The target is a type-4 uracil-DNA glycosylase from a Planctomycetota bacterium.

Target sequence: MDSAVPSSANPAPSSAAPTTLEAVRSQAAACQDLDILRAAVATCRACGLCETRTQTVFADGDGSAGILFIGEAPGANEDEQGVPFVGRAGKLLTDIITKGMGLERERVAIANILKCRPPENRDPSTQEKRTCTPWLDRQIELLAPRVVIPLGKHASGHILGSDAAMGAMRGRIHELENGVRVVPTYHPAYLLRSPGQKKACWEDIKLAMSVV

Starting minibinder: QPLSDEALLARLKAEARSGKFSEHLPPGITAEQLGRVLARFREEAKGDPALERFYREQLQDLGEIFRASEAMSESEAEAEENRRLREVVRRLQ

Folding the sequences together gives this model.
Amino acid sequence: MDSAVPSSANPAPSSAAPTTLEAVRSQAAACQDLDILRAAVATCRACGLCETRTQTVFADGDGSAGILFIGEAPGANEDEQGVPFVGRAGKLLTDIITKGMGLERERVAIANILKCRPPENRDPSTQEKRTCTPWLDRQIELLAPRVVIPLGKHASGHILGSDAAMGAMRGRIHELENGVRVVPTYHPAYLLRSPGQKKACWEDIKLAMSVV
Amino acid sequence: QPLSDEALLARLKAEARSGKFSEHLPPGITAEQLGRVLARFREEAKGDPALERFYREQLQDLGEIFRASEAMSESEAEAEENRRLREVVRRLQ
């Protein structure tokens, strides 16, 4: 029997549910691994979406392939299951990963800007995104992806700090000031309705794979 | 001609009864219209396990899909107009 080192050397972050943007920032910065961060996110009450969600939707996959997909917010299926991208659009994303990229879904990371579902499918507000973003920023830090692939105009614009149309952002590699590589592409929900754009999405995916 | 809310609801109920969802809704249906019709479908499905299952499996995320598609289509139209303007400028040089 080994003499295990007591776990007190890695104290848990504050157990109090964050109720403000400042608390979200502080707790996110204190989380030193993804399991601790997931636990903190699960308690979050910093924006009004906590009142209507079933549960938070943190992420899926371990990111060992160096790829992080980022959507905007959980939908109804995601809220119910606690896993991002599991509805019809999520199934197309899974096909892109497994059949197109030849990767197990478990080896990429998948997350959203928001961890809580906006009610009635409404778009997230600017304040909701601002309040929730420190969780995502910490996920990116801890995952340290080789490439981030934002899905759709809103996620792409959020990551790049841009109001540009999707056609102006996709099709190339961006590099953020912190060195993170970003390859935006169409949201899978758009591709379900506009399958002629699947070729362009595939070109973006190949571009992202070229830097991994 | 866009379908009325009643016609769209009737179509979805018919597909639920047949067990086949075509996923090819007629053109002209907006996310707003679909949201109203899906809310009505959900209410009318209460107490009918087959309709509740159909809603959960086939319809629940459809409003999200339409909303995301509408936002992206507006973005694509904007990008196409910018490409056209750049081409006009290029030709004038």
């Amino acid at each position: 029997m080994d003499s295990a080192v007591p776990s007190s050397a890695n104290p848990a972050p504050s157990s109090a549910a964050p109720t403000t943007l400042e608390a979200v920032r502080s707790q996110a910065a204190a989380c030193q691994d993804l399991d601790i961060l997931r636990a903190a996110v699960a308690t979050c009450r910093a924006c009004g979406l906590c009142e209507t969600r079933t549960q938070t939707v943190f992420a899926d996959g371990d990111g060992s392939a160096g790829i992080l997909f980022i959507g905007e917010a959980p939908g109804a299926n995601e809220d119910e299951q606690g896993v991002p991208f599991v509805g019809r659009a999520g199934k197309l994303l899974t096909d892109i990963i497994t059949k197109g990229m030849g990767l197990e879904r478990e080896r990429v990371a998948i997350a959203n800007i928001l961890k809580c579902r906006p009610p009635e499918n409404r778009d997230p507000s600017t304040q909701e995104k601002r309040t929730c973003t420190p969780w995502l920023d910490r996920q990116i830090e801890l995952l340290a992806p080789r490439v981030v692939i934002p899905l759709g105009k809103h996620a792409s614009g959020h990551i790049l700090g841009s109001d540009a149309a999707m056609g102006a952002m996709r099709g190339r590699i961006h590099e953020l000031e912190n060195g993170v590589r970003v390859v935006p592409t169409y949201h899978p929900a758009y591709l379900l309705r506009s399958p002629g754009q699947k070729k362009a999405c595939w070109e973006d995916i190949k571009l992202a794979m070229s830097v991994v | 001609q866009p379908l009325s809310d009643e016609a769209l609801l009737a179509r979805l109920k018919a597909e639920a009864r047949s067990g086949k969802f075509s996923e090819h809704l007629p053109p002209g249906i907006t996310a707003e219209q679909l949201g109203r019709v899906l809310a009505r479908f959900r209410e009318e499905a209460k107490g009918d396990p087959a309709l509740e299952r159909f809603y959960r499996e086939q319809l629940q995320d459809l409003g999200e899909i339409f909303r995301a598609s509408e936002a992206m289509s507006e973005s694509e139209a904007e990008a196409e107009e910018n490409r056209r303007l750049r081409e006009v400028v290029r030709r004038l040089q």

All structures and outcomes here were predicted computationally, and none was measured in an experiment.

## Variant 1: E64N

In the starting design, the first reference, binder E64 on helix 3 lay against target G75 and hydrogen-bonded to the backbone of target A76, close to the target's like-charged E78. The swap to asparagine was predicted to be deleterious. The variant could not be placed reliably, but glutamate's reach to that backbone may have outweighed any repulsion.

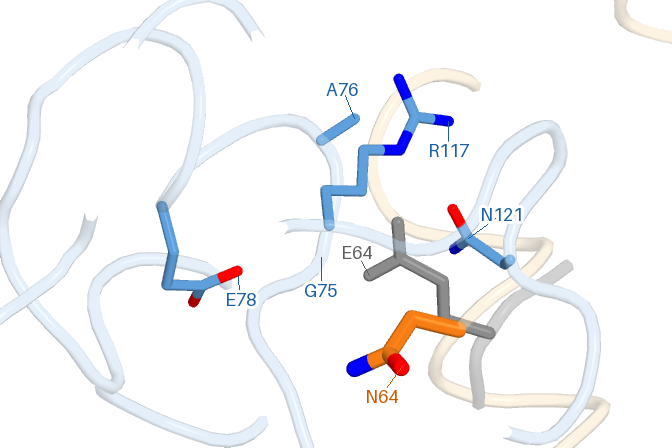
E64N beside target G75, A76, E78, R117 and N121, with the old side chain gray, the new one orange and target residues blue. Only one of the repeated predictions is pictured each time, with dashes for its possible hydrogen bonds; the text goes by what most predictions agree on, which may be fewer bonds.

## Variant 2: E23Y

Binder E23, in a loop, formed a salt bridge with target R88. Tyrosine here came out neutral in the prediction, so the reference stayed. Y23 hydrogen-bonded to R88 and rested against it, while binder I65 lost its contact with that arginine, suggesting a roughly even trade.

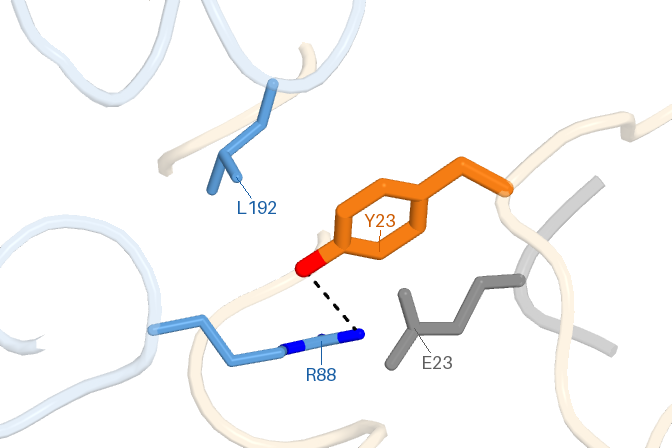
E23Y with target R88 and L192.

## Variant 3: F21W

The binder's loop residue F21 had no consistent contact with the target. Enlarging it to tryptophan was predicted to be neutral. No dependable binding geometry emerged to show what the bigger ring did.

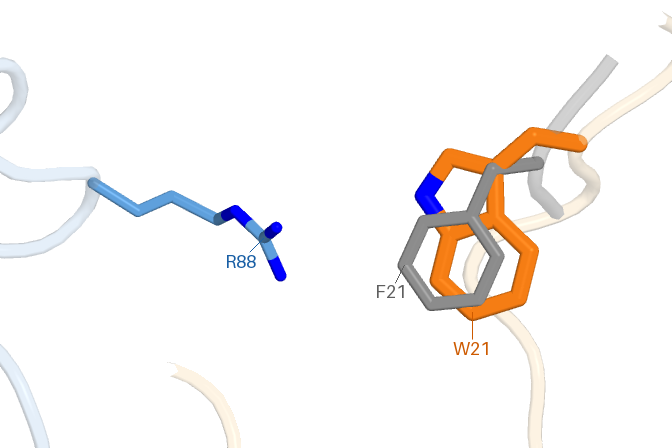
F21W overlaid on the reference pose, near target R88.

## Variant 4: M72E

Binder M72, on helix 3, sat against target G152, M166, Y186 and Y190. Glutamate was predicted to be strongly beneficial, and this variant became the reference.

E72 kept those contacts and added a hydrogen bond to the backbone of target K153. Nearby, binder E76 settled against target M166 and took over from binder S75 in bonding to its backbone. A carboxylate is a good partner for a backbone NH, so glutamate probably supplied a polar anchor while remaining long enough to fill the site.

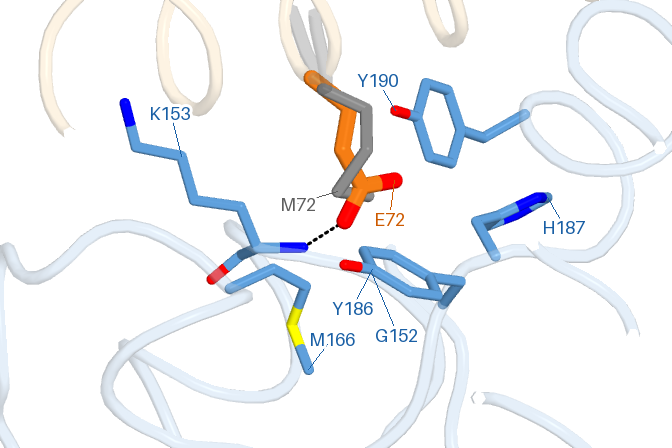
M72E among target G152, K153, M166, Y186, H187 and Y190.

## Variant 5: F66P

Binder F66 leaned on target R193 from helix 3. The prediction for proline was strongly deleterious, with no trustworthy placement of the binder. Proline lacks the amide hydrogen a helix needs, so it likely distorted the main binding helix.

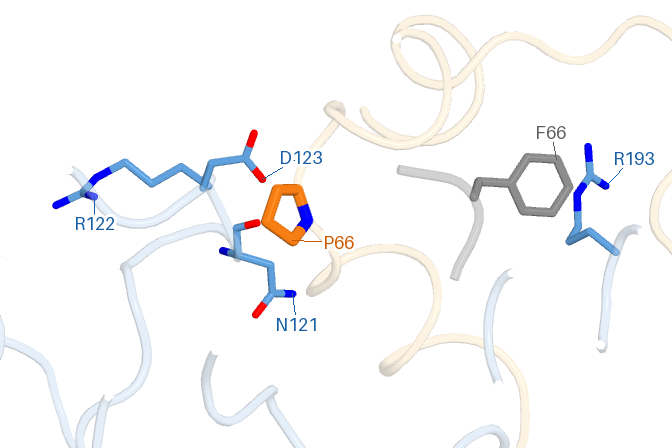
F66P overlaid on the reference pose, with target N121, R122, D123 and R193.

## Variant 6: F66E

The same phenylalanine beside target R193 was next swapped for glutamate. This was predicted to be neutral and was not kept. E66 still lay along R193 and also formed a salt bridge with it, while the backbone of binder G63 gained a hydrogen bond to target N121. The ring thus seemed replaceable, which supports helix disruption as the trouble with proline.

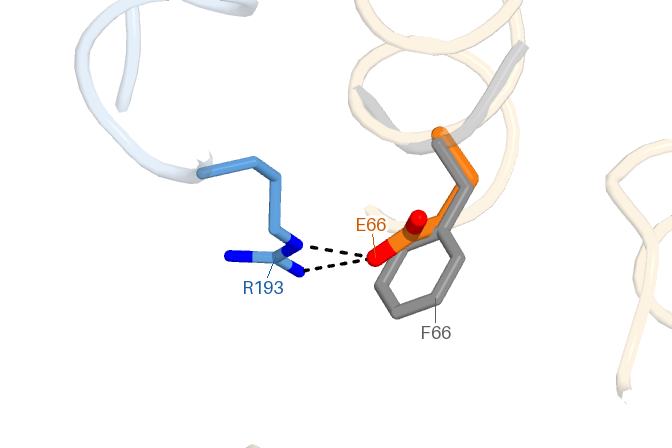
F66E next to target R193.

## Variant 7: E72R

Binder E72 bonded to the target's K153 backbone amid G152, M166, Y186 and Y190. Reversing its charge with arginine was predicted to be highly deleterious. The binding geometry was uncertain, but arginine's side chain cannot accept that hydrogen bond and may also have been too bulky.

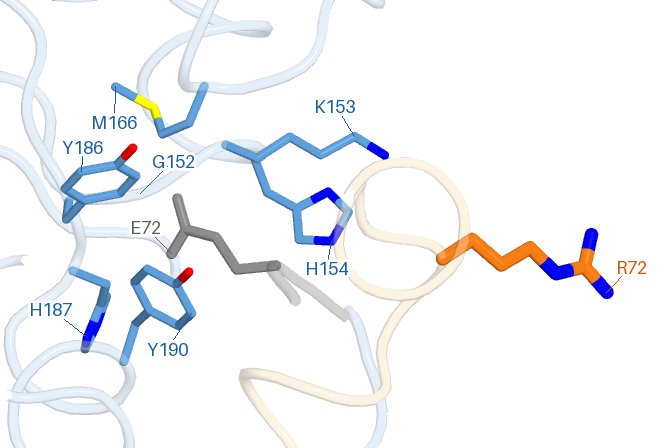
E72R overlaid on the reference pose, with target G152, K153, M166, Y186 and Y190.

## Variant 8: R67M

Binder R67, on helix 3, only grazed target E120 and N121. Methionine had a strongly deleterious predicted effect, although it packed against N121. The contacts do not explain so large a drop, though lost attraction to acidic target residues such as E120 and D123 is a possibility.

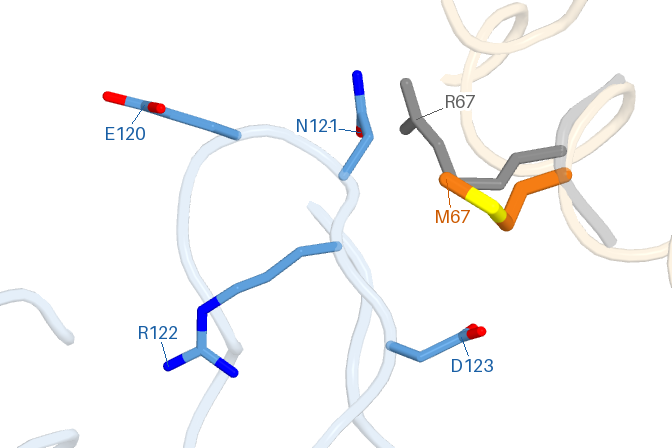
R67M facing target E120, N121, R122 and D123.

## Variant 9: L62G

Binder L62, also on helix 3, made marginal contact with target R88. Glycine was predicted to be severely deleterious, and the binder's position was left unresolved. Since glycine removes hydrophobic bulk and favors helices poorly, the damage was plausibly to the binder's own fold.

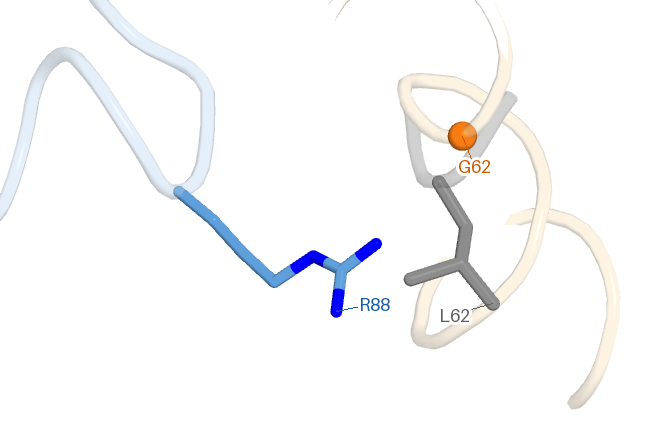
L62G near target R88.

## Variant 10: E64V

In the current reference, binder E64 touched target G75 and N121 and hydrogen-bonded to N121 and the target's A76 backbone. Valine was predicted to be deleterious.

V64 merely brushed target G75, N121 and A189. Binder Q60 also lost its hydrogen bond to target N77, and binder S69 and E72 lost contact with target Y190 and M166, respectively. A short, branched, nonpolar side chain cannot reproduce glutamate's bonds, which may have loosened the helix's fit.

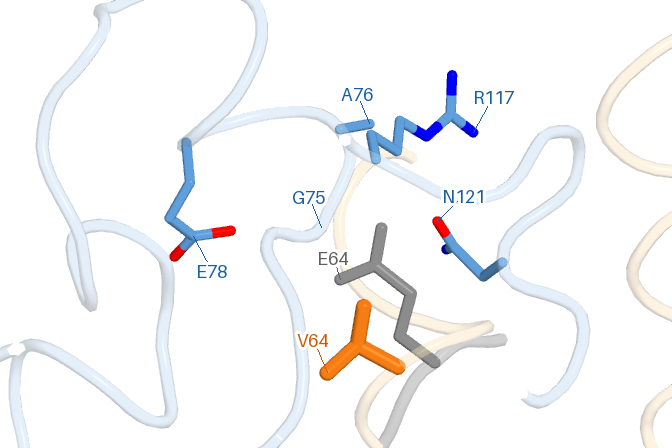
E64V with target G75, A76, E78, R117 and N121.

## Variant 11: E72V

Valine replaced binder E72, the partner of the target's K153 backbone. The predicted effect was strongly deleterious.

V72 still reached target Y186 and Y190, but not G152, K153 or M166. Binder A68 gained contact with target A189, while losses elsewhere included the bond from binder E76 to the target's M166 backbone. Hydrophobic contact with the tyrosines was apparently not enough.

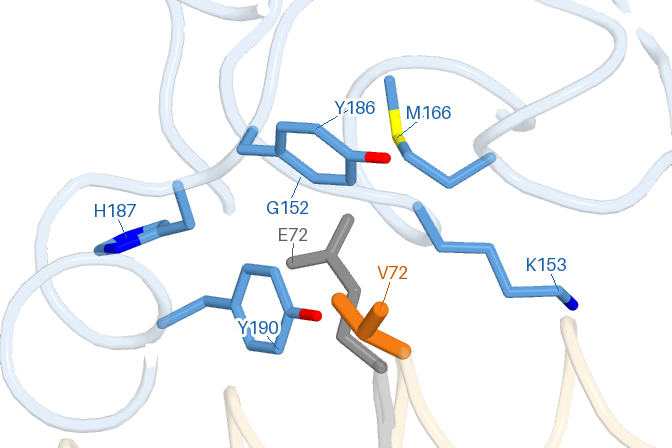
E72V among target G152, K153, M166, Y186 and Y190.

## Variant 12: E72K

Lysine was also tried in place of binder E72, beside target G152 and K153. It was predicted to be highly deleterious and gave no reliable pose. With methionine, arginine, valine and lysine all well behind glutamate, the site seemed to reward length combined with a negatively charged hydrogen-bond acceptor.

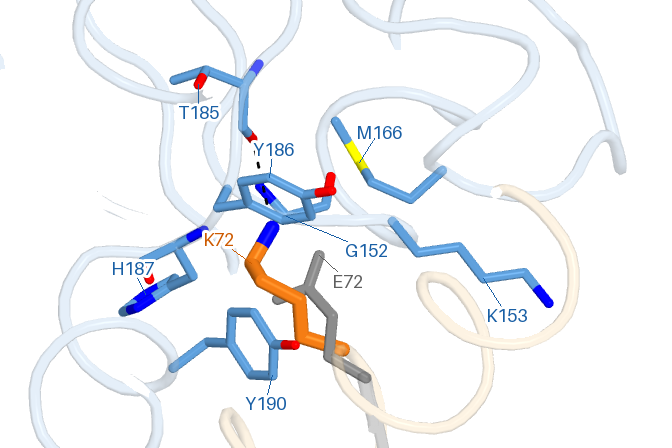
E72K with target G152, K153, M166, T185, Y186 and Y190.

## Variant 13: E64A

Alanine removed the binder carboxylate that bonded to target A76 and N121. This swap was deleterious in the prediction. A64 scarcely reached N121, binder R67 now rested against that residue, and binder D61 stopped packing against target R88. As with asparagine and valine, the likely cost was losing a long, acidic side chain.

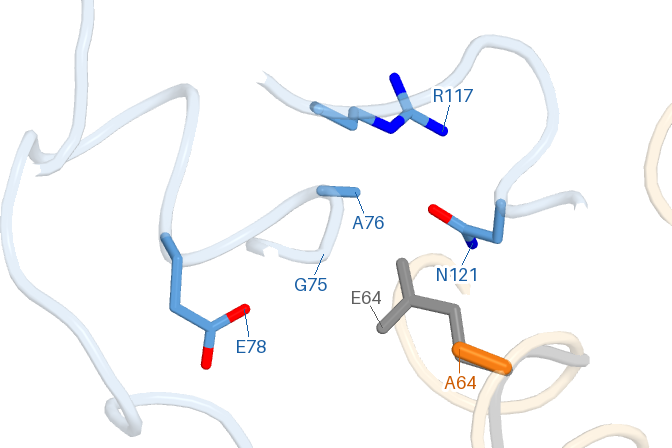
E64A beside target G75, A76, E78, R117 and N121.

## Variant 14: I65P

Binder I65, within helix 3, nestled against target R88, A189, L192 and R193. Proline was predicted to be severely deleterious. No convincing complex emerged, so lost hydrophobic packing and a kinked helix both remained plausible causes.

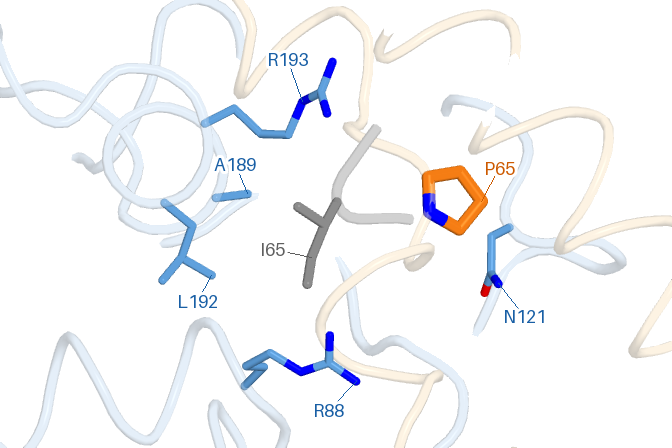
I65P overlaid on the reference pose, with target R88, N121, A189, L192 and R193.

## Variant 15: R86F

Binder R86, on helix 4, had no lasting contact with the target. Phenylalanine was predicted to be strongly beneficial, making this variant the new reference.

F86 packed against target N121, and the binder shifted. In its loop, F21 met target R88, while H24 touched target P195 and hydrogen-bonded to target K198. Hydrogen bonds from binder Q58 to target R88 and from binder Q60 to target N77 and E80 disappeared. A flat ring can lie well against an asparagine, and here it may have favored a pose that engaged both helix 4 and the loop.

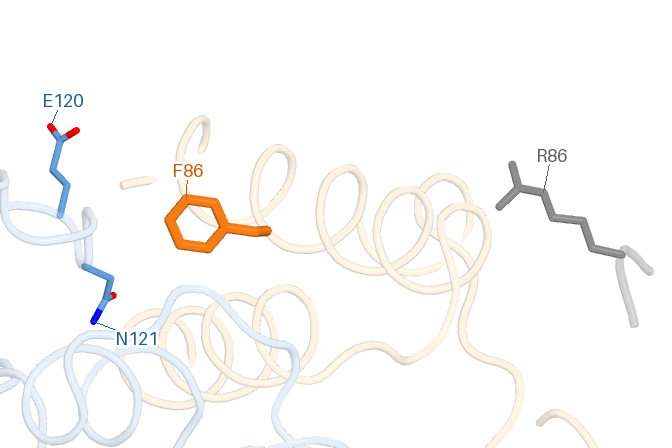
R86F near target E120 and N121, with the previous binder overlaid on the new pose.

## Variant 16: F86Q

Glutamine replaced the binder's F86 ring, which had rested on target N121. The swap was predicted to be strongly deleterious, and the reference kept F86.

Q86 found no stable partner on the target, and the pose moved again. The binder's F21 and H24 contacts vanished, and its Q58 and Q60 bonds returned. This reversal suggests that the earlier gain came from adding phenylalanine rather than simply removing arginine's charge.

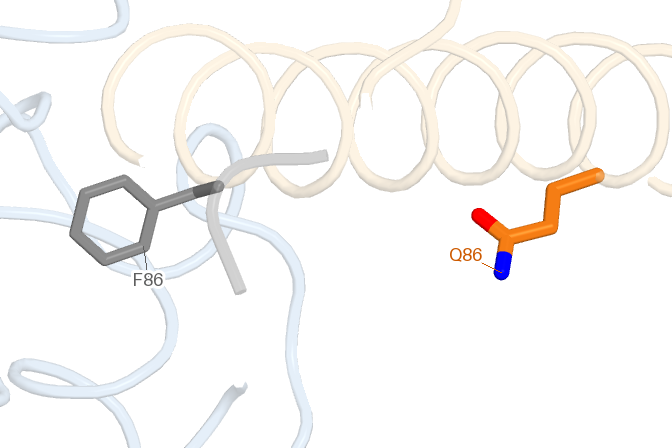
F86Q with the previous binder overlaid on the new pose and no target residue near enough to draw.

## The best design and what the target favors

The best design carried M72E/R86F, a combination predicted to be strongly beneficial relative to the start, and its interface was modelled with confidence.

Final sequence: QPLSDEALLARLKAEARSGKFSEHLPPGITAEQLGRVLARFREEAKGDPALERFYREQLQDLGEIFRASEAESESEAEAEENRRLFEVVRRLQ

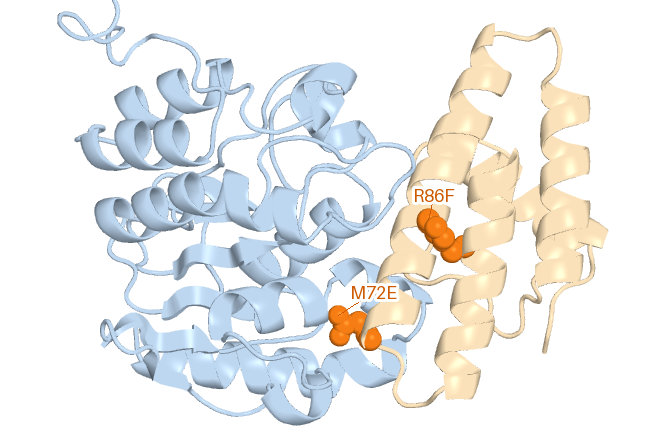
The final complex, with the target pale blue, the binder pale orange and the M72E/R86F side chains as orange spheres.

The predictions favor glutamate at binder position 72, reaching past target Y186 and Y190 to the K153 backbone, and phenylalanine at binder position 86, against target N121. They also favor keeping binder E64 and R67, although both were tested only before the pose shifted. In the final model, E64 lay against target A189, and R67 formed salt bridges with the target's own E72 and D123.

An intact helix 3 appears to underpin these contacts, holding hydrophobic binder I65 against target L192 and R193. There was more latitude in the earlier pose at binder positions 21, 23 and 66, which tolerated tryptophan, tyrosine and glutamate, respectively. On the binder, the predictions argue against proline or glycine at the helix 3 positions tested, basic or short nonpolar residues at 72, shorter side chains at 64, methionine at 67, and arginine or glutamine at 86.